The target is a DUF3830 family protein from Alphaproteobacteria: MSEQGPDFLRVGLRRRGVSVRLKLRWDRSPRTCAAVCRRLPVEDQIWHAKYASNEVYALLPAWEADPPLEWACAYPGPGDLMYIPHPPGLLAKDEGARLVDLAYFYERGNNLYGPFGPAIGSIFATMTSVEDVEAMAEACHDVWFNGLKDERLFIEPE

The starting antibody Fv, numbered sequentially along VH and along VL: VH: EVKLVESGGGLVQPGGSLRLSCATSGFTFSGDHMAWVRQPPGKALEWLAFILSQFQFLTTDYSASVKGRFTISRDNSQSILYLQMNTLRAEDSATYYCARSNHDDWGMDYWGQGTLVTVSA VL: QVLMTQTPLSLPVSLGDQASISCRSSQSFQRPRRPMLIEWYLQKPGQSPKLLIYKAIKQESGVPDRFSGSGSGTDFTLKISRVEAEDLGVYYCFQDEFGHHTFGGGTKLEIK

This is the structural model for those sequences.
Amino acid sequence: MSEQGPDFLRVGLRRRGVSVRLKLRWDRSPRTCAAVCRRLPVEDQIWHAKYASNEVYALLPAWEADPPLEWACAYPGPGDLMYIPHPPGLLAKDEGARLVDLAYFYERGNNLYGPFGPAIGSIFATMTSVEDVEAMAEACHDVWFNGLKDERLFIEPE
Amino acid sequence: EVKLVESGGGLVQPGGSLRLSCATSGFTFSGDHMAWVRQPPGKALEWLAFILSQFQFLTTDYSASVKGRFTISRDNSQSILYLQMNTLRAEDSATYYCARSNHDDWGMDYWGQGTLVTVSA
Amino acid sequence: QVLMTQTPLSLPVSLGDQASISCRSSQSFQRPRRPMLIEWYLQKPGQSPKLLIYKAIKQESGVPDRFSGSGSGTDFTLKISRVEAEDLGVYYCFQDEFGHHTFGGGTKLEIK
Repeated sequence: MSEQGPDFLRVGLRRRGVSVRLKLRWDRSPRTCAAVCRRLPVEDQIWHAKYASNEVYALLPAWEADPPLEWACAYPGPGDLMYIPHPPGLLAKDEGARLVDLAYFYERGNNLYGPFGPAIGSIFATMTSVEDVEAMAEACHDVWFNGLKDERLFIEPE
Repeated sequence: EVKLVESGGGLVQPGGSLRLSCATSGFTFSGDHMAWVRQPPGKALEWLAFILSQFQFLTTDYSASVKGRFTISRDNSQSILYLQMNTLRAEDSATYYCARSNHDDWGMDYWGQGTLVTVSA
Repeated sequence: QVLMTQTPLSLPVSLGDQASISCRSSQSFQRPRRPMLIEWYLQKPGQSPKLLIYKAIKQESGVPDRFSGSGSGTDFTLKISRVEAEDLGVYYCFQDEFGHHTFGGGTKLEIK
């Protein structure tokens, strides 16, 4: 019996009722997968990137030390789920609030950008179905075009 | 009600410095983006800088005309936006507006009344 | 740097006319699944600018239905179906997509 965890995640938009099944990449990002699986499930305020990325994300208070960079990338593609650590002091109050950014990318043309310039993160889950990714992309585009509207991003083991 | 009030404008000599403030109320300041825009007398609007919300990592950017001389910053605890203007030139003479950009829609939907800066020897 | 070229510079009208103001970008806004970040503002004499249209086509809250935005690629248009006296002033387009954001030069809507 494997101790690593589930083979799949589900990522979705709670209010819009759309989700996608992603494969956890234990083969490429084992420590990141393990760290994320210890925090799941996630359901939190959704955010959408303004510039340069077709990305929806949740910002979480860190729950353990960041894993090392694994399968690192600054140019994620459709259906990628990425772990992006952020240093303390990004929020107005610096009360030990080191953040973890769990980001889903729904389209091509991403170029990660953070408060200190170009950013890089660990891809730890990838698409299983083009149709599901395209349906999720339509819903994420609606988040961008029509606003957040009380939408919540969820990530759960499957 | 959303309200933005600029202050700190005035007469300054070339090479001098000014710090503009924008006091805000009626919205969750830390969750929205802010910008500075200026308008020289009788001329077009000119975007100067933005600073994004804390949920967009306080990202800043500047127009080429002010980059390296002006600094945008925010105090989310006091709900105040700032523009530090250094090495002022005659062409910086303008009315300076602060504006809010809503995090959902991203347009500059609320503007202050403006504060006048005059750079003259 | 993206240039936003507005035409005309001055647009004389009679009340009740249709009005059309053009804004041309030096770079194309065509990207898959990304709204075009083009905005239109009205500045009345002695007042701060007011947002009319955002994301190229969306009306800001409280803006009359007679205002509409359209366009794609490099060409964007603000239309006023029936000009009223409160519509007079200077109109600016604004791009919020590429690097350093830029206003157009302005179009003055005025009575003939």

All structures and binding changes here are computed predictions, not measurements.

## Round 1: VH 55

The VH F55P variant is predicted to bind about as tightly as the starting design, which remains the incumbent. In CDR-H2, phenylalanine rests against target W47 and makes a backbone hydrogen bond to target Y57. Proline keeps the W47 contact but loses the bond, so a smaller nonpolar ring seems sufficient here.

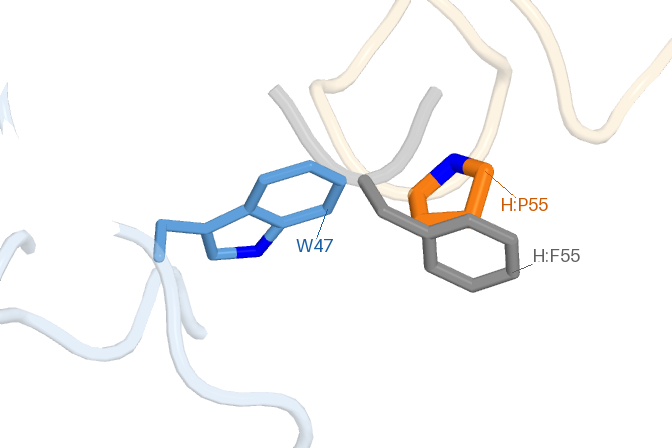
VH F55P beside target W47, with the old binder laid onto the new pose, the old side chain gray, the new one orange and target residues blue. These views use one predicted model apiece and draw its polar contacts as dashes; the discussion ignores those that don't recur across predictions.

## Round 2: VH 57, VL 37 and 58

Introduced together, VH F57K, VL L37Y and VL K58T produce a large predicted loss in binding. In the incumbent, VH F57 lies against target L59, H86 and P115, VL K58 engages target F145 and N146, and VL L37 has no stable contact. The variant cannot be placed reliably. Putting a charge in the largely nonpolar patch around VH 57 is one plausible cost.

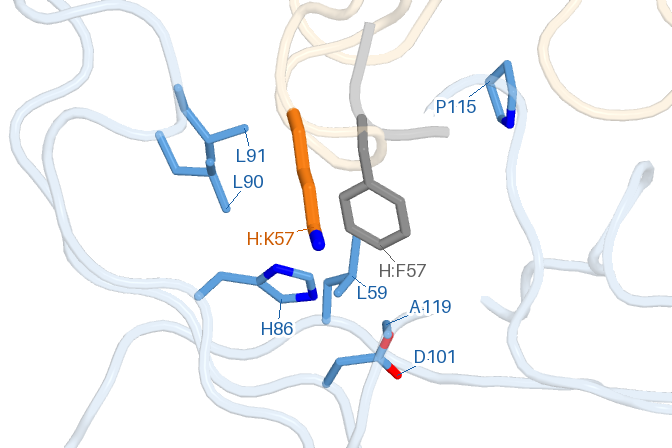
VH F57K among target L59, H86, L90 and P115.

## Round 3: VL 58 and 96

If VL K58R and VL D96R are made, predicted binding is severely compromised. The first edit keeps a positive charge beside target F145 and N146. The second reverses the charge of a residue that forms a salt bridge with target K50 and a hydrogen bond with target Y51. Repulsion from K50 is a reasonable suspect, though there is no dependable pose to inspect.

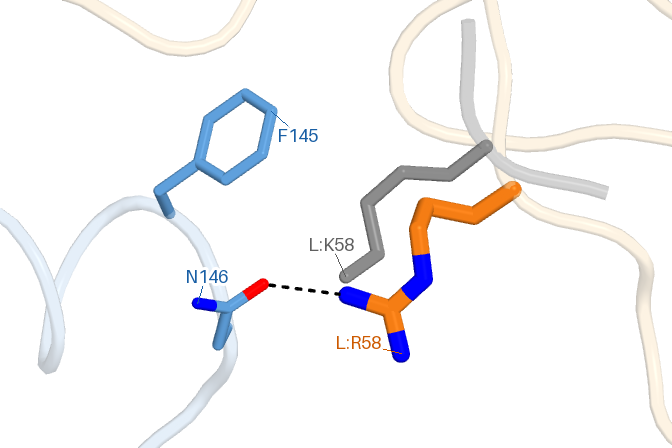
VL K58R beside target F145 and N146.

## Round 4: VH 104 and VL 57

VH D104G with VL I57L is a heavy loss for modelled binding. VH D104 lies along target G147 and L148, bonding to the L148 backbone, while VL I57 touches target F145. Glycine removes a side chain and may loosen CDR-H3, and leucine branches differently. The variant's placement is uncertain, and neither edit can be blamed alone.

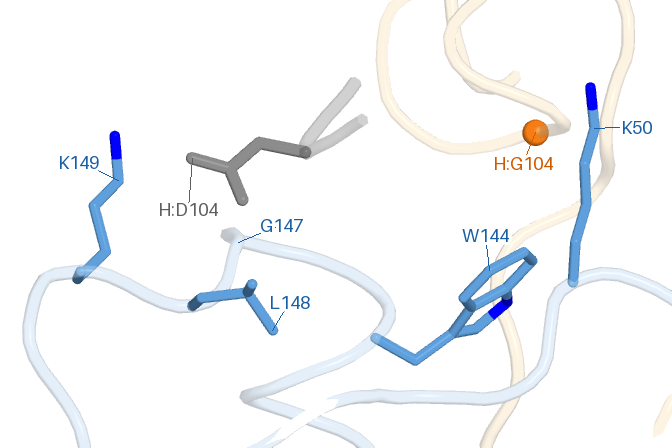
VH D104G near target G147 and L148, with the variant laid onto the earlier pose.

## Round 5: VL 98

In the modelled complex, the VL F98K variant binds more favorably and becomes the incumbent. Phenylalanine at this CDR-L3 position has no lasting contact, whereas lysine lies against target Y51 and Y113. Its flexible chain and positive tip may suit these aromatic rings. Elsewhere, VL R34 gains a hydrogen bond to target N54, while VL P35 leaves target F145.

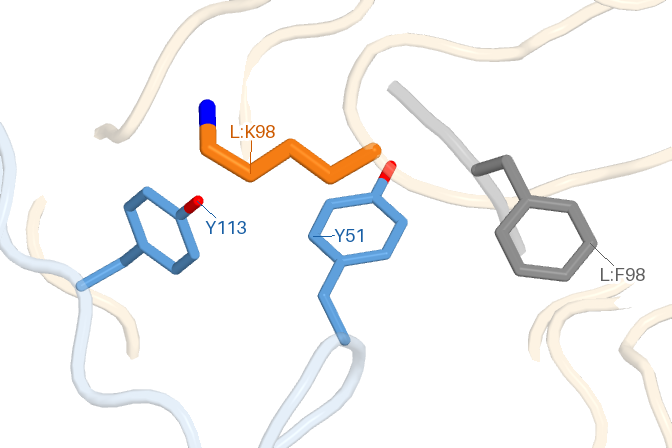
VL F98K beside target Y51 and Y113, with the old binder laid onto the new pose.

## Round 6: VH 55 and VL 58

With VH F55M and VL K58I installed, the binder is expected to prove far inferior. Methionine keeps contact with target L59 but gives up target W47 and the bond to Y57. Isoleucine touches target N146 but cannot replace lysine's hydrogen bonds to that residue and the F145 backbone. The binder shifts, perhaps because two separate anchors weaken together.

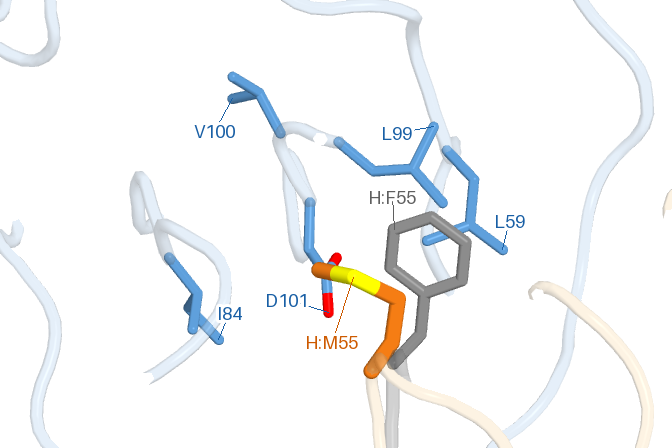
VH F55M near target L59, I84 and L99, with the old binder laid onto the new pose.

## Round 7: VH 55 and 56, VL 34

The variant carrying VH F55P, VH Q56D and VL R34K is predicted to bind less tightly than the incumbent. Each position loses a hydrogen bond, respectively to target Y57, the H48 backbone and N54, and the pose moves. Proline alone is tolerated in round 1, which casts suspicion on the shorter aspartate or the loss of arginine's guanidinium group.

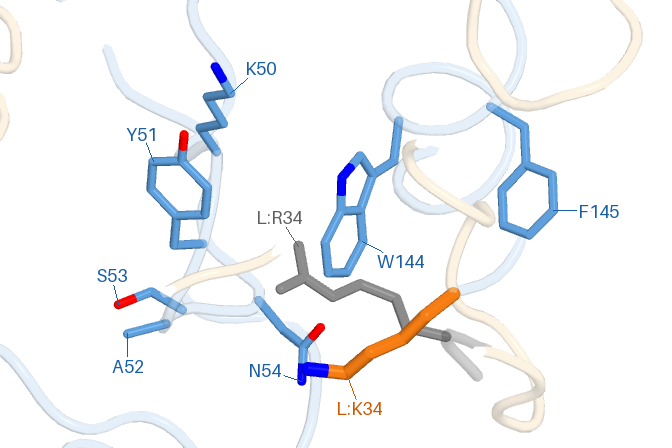
VL R34K near target S53, N54 and W144.

## Round 8: VH 31

Introduced into the incumbent, VH G31Y produces no net change in predicted binding and is not kept. Tyrosine reaches from CDR-H1 to target W47, where glycine offers no steady contact. However, VL K98 loses target Y113 and VL R33 loses target A137, so gains and losses may cancel.

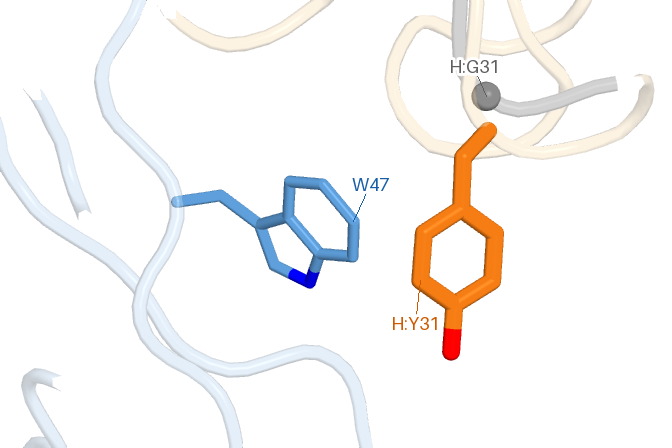
VH G31Y beside target W47.

## Round 9: VH 57, VL 31 and 37

If VH F57L, VL R31K and VL L37T are made, predicted binding improves greatly, and all three enter the incumbent. Leucine meets the same target residues as phenylalanine does: L59, H86, L90 and P115. VL K31 only grazes target Y51 and S53, and VL T37 eases away from target W144.

Nearby, VH L52 gains contact with target K50, and VH T59 with target Y51 and P115. Smaller side chains may let CDR-H2 settle better, but the contacts at the edited positions do not explain so large a gain.

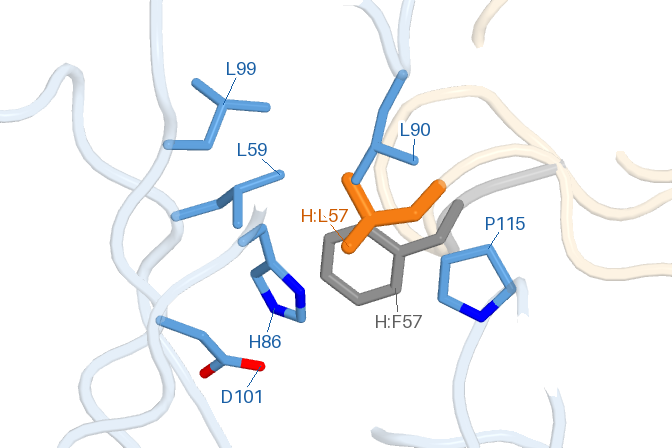
VH F57L among target L59, H86, L90 and P115.

## Round 10: VL 55, 96 and 98

The combination of VL K55Y, D96E and K98Y is a loss for predicted binding. VL Y55 keeps the bond to the target W144 backbone and adds contact with F145. However, VL E96 loses the salt bridge to target K50, suggesting that length matters as well as charge. VL Y98, like the original phenylalanine, fails to hold target Y51 and Y113.

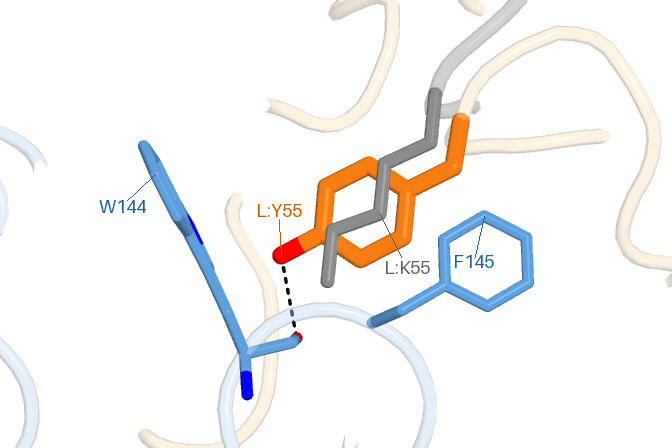
VL K55Y beside target W144 and F145.

## Round 11: VH 59, VL 55 and 101

In the computed complex, the variant with VH T59H, VL K55Y and VL H101Y binds far less favorably than the incumbent. Before the edits, VH T59 fits against target Y51, Y113 and P115, VL H101 hydrogen-bonds to target Y51, and VL K55 bonds to the target W144 backbone. Two larger side chains may crowd Y51, although no trustworthy pose emerges to confirm this.

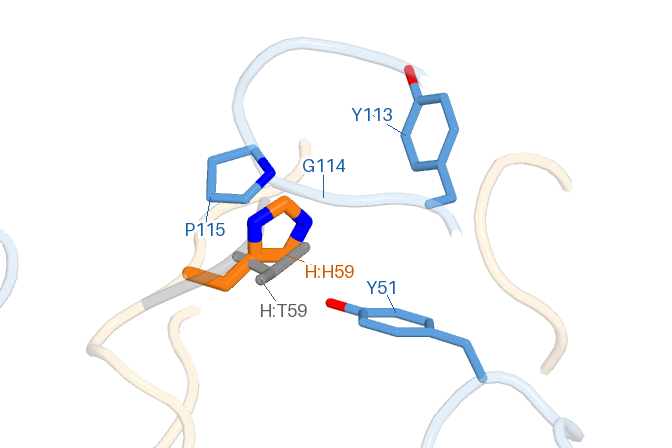
VH T59H near target Y51, Y113, G114 and P115.

## Round 12: VH 106 and VL 55

With VH W106F and VL K55R installed, the binder is expected to prove superior, and it becomes the incumbent. Tryptophan in CDR-H3 contacts target A49, K50 and W144, whereas phenylalanine lies against target F145, N146 and G147. The neighboring VH D105 now forms a salt bridge with target K50, possibly using the vacated space. Arginine retains the bond to the target W144 backbone and adds contact with F145. Either edit, or both, could supply the gain.

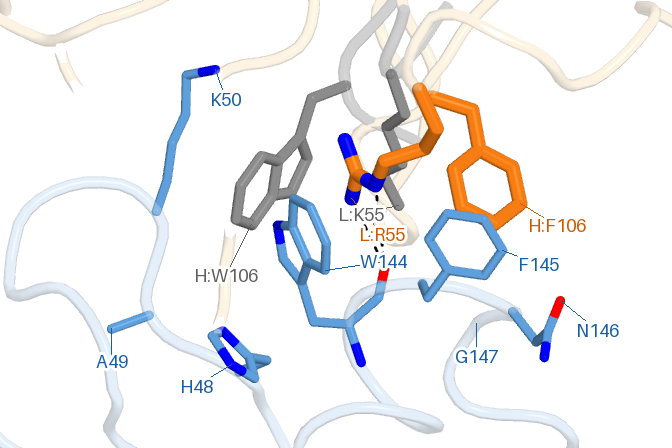
VH W106F and VL K55R near target K50, W144, F145, N146 and G147.

## Round 13: VH 58

The VH L58Q variant is predicted to bind about as tightly as the incumbent, so leucine stays. Leucine rests on target L91, while glutamine only brushes L91 and A92. This nonpolar contact may contribute little, or a new hydrogen bond from VL K31 to target S53 may compensate.

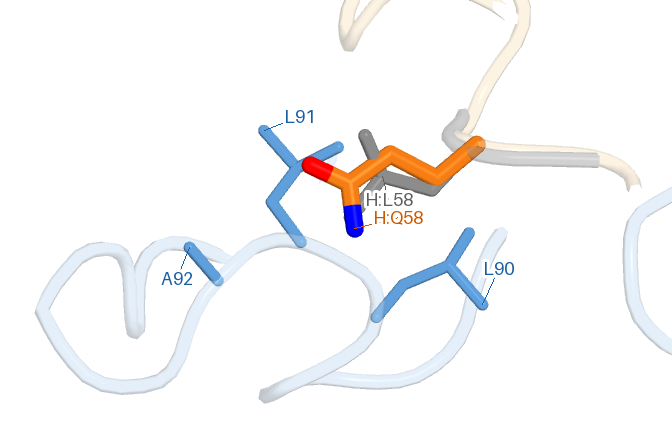
VH L58Q beside target L90, L91 and A92.

## Round 14: VL 55

Introduced alone, VL R55Y produces a loss in computed binding. Both residues bond to the target W144 backbone and lie against W144 and F145, so the direct contacts do not explain the difference. Arginine's charge may suit these aromatic rings better, or the cost may be indirect, since VH F106 loses target F145 and VL R34 loses its bond to target S53.

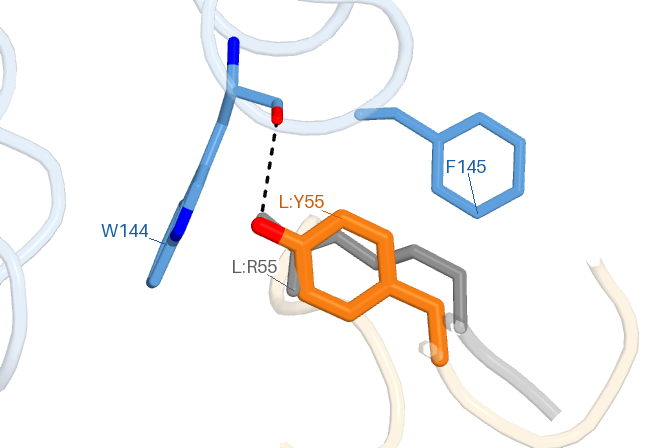
VL R55Y beside target W144 and F145.

## Round 15: VH 55 and 57, VL 55

If VH F55P, VH L57G and VL R55K are made, binding is expected to suffer badly. Proline again loses the bond to target Y57, and lysine gives up target F145. Glycine abandons the whole patch formed by target L59, H86, L90 and P115. Leaving that surface uncovered is probably the main cost, though the edit is not tested alone.

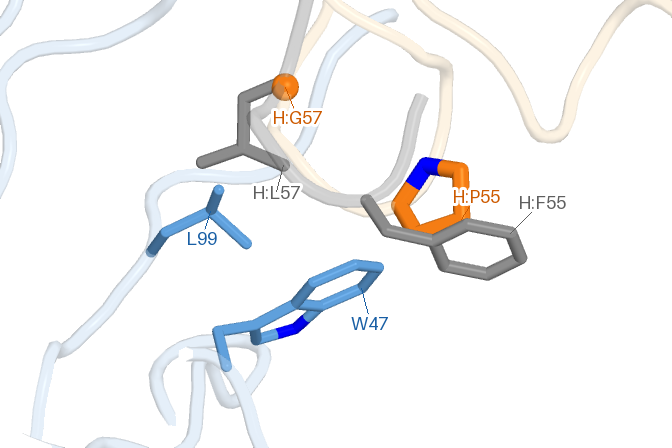
VH L57G and VH F55P with target W47 and L99, the old binder laid onto the new pose.

## Round 16: VH 105, VL 34 and 55

Together, VH D105E, VL R34K and VL R55K are a loss for modelled binding. Every charge is preserved, yet VH E105 loses the salt bridge to target K50, VL K34 the hydrogen bond to target N54, and VL K55 the contact with target F145. Side-chain length and shape appear to matter beyond charge.

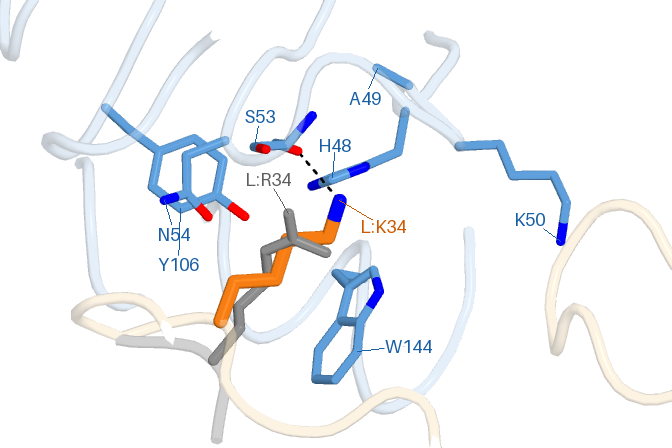
VL R34K among target S53, N54, Y106 and W144.

## Round 17: VH 105

In the modelled complex, the VH D105S variant binds less favorably than the incumbent. Small, neutral serine cannot replace the salt bridge to target K50. VH F106 also moves toward K50 and away from target F145, N146 and G147. Together with round 16, this suggests that aspartate provides both the charge and the reach this site needs.

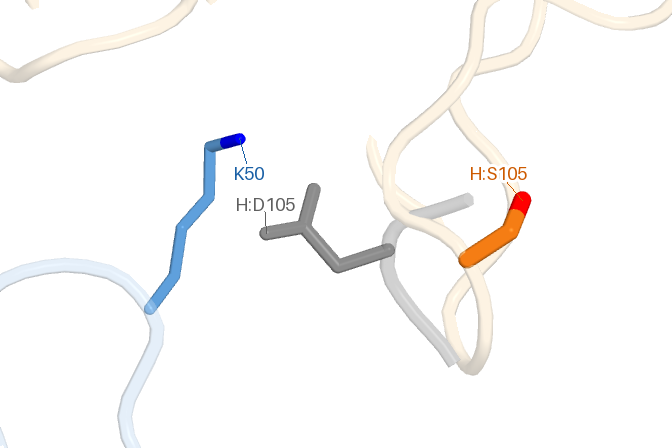
VH D105S beside target K50.

## The final design

The best design is the incumbent from round 12, predicted to bind far better than the start. It carries VH F57L and W106F, with VL R31K, L37T, K55R and F98K.

Its sequence: VH: EVKLVESGGGLVQPGGSLRLSCATSGFTFSGDHMAWVRQPPGKALEWLAFILSQFQLLTTDYSASVKGRFTISRDNSQSILYLQMNTLRAEDSATYYCARSNHDDFGMDYWGQGTLVTVSA VL: QVLMTQTPLSLPVSLGDQASISCRSSQSFQKPRRPMTIEWYLQKPGQSPKLLIYRAIKQESGVPDRFSGSGSGTDFTLKISRVEAEDLGVYYCFQDEKGHHTFGGGTKLEIK

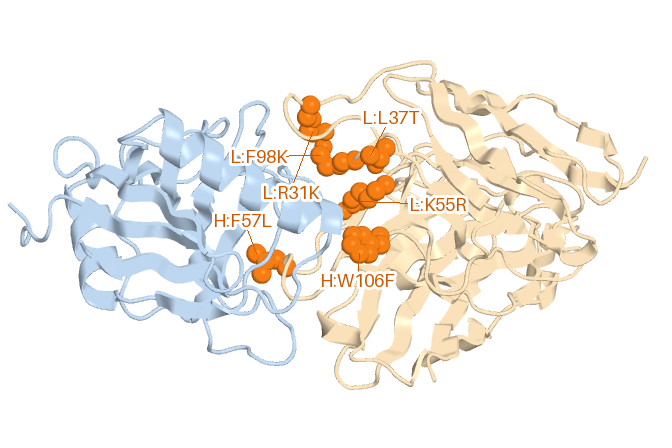
The whole final complex, with the target pale blue, the binder pale orange and side chains that differ from the start as orange spheres.

## What this target wants

Around target K50 and Y51, the predictions favor short acids at VH 105 and VL 96, both paired with K50, and lysine at VL 98 against target Y51 and Y113. VH T59 and VL H101 also flank Y51. The patch at target L59, H86, L90 and P115 appears to want a nonpolar side chain at VH 57, with leucine in the best design.

Along target W144 to L148, the favored arrangement has arginine at VL 55, lysine at VL 58, aspartate at VH 104 and phenylalanine at VH 106. VH Q56 and VL R34 add hydrogen bonds, and VL R33 pairs with target E107, E134 and E138. Single edits support the choices at VL 98, VL 55 and VH 105, while the others rest on grouped edits or contacts alone.

The predictions argue against tyrosine at VL 55, serine at VH 105 and phenylalanine at VL 98. More tentatively, they disfavor lysine or glycine at VH 57, extra bulk around target Y51, and lengthening or reversing the acids that meet target K50.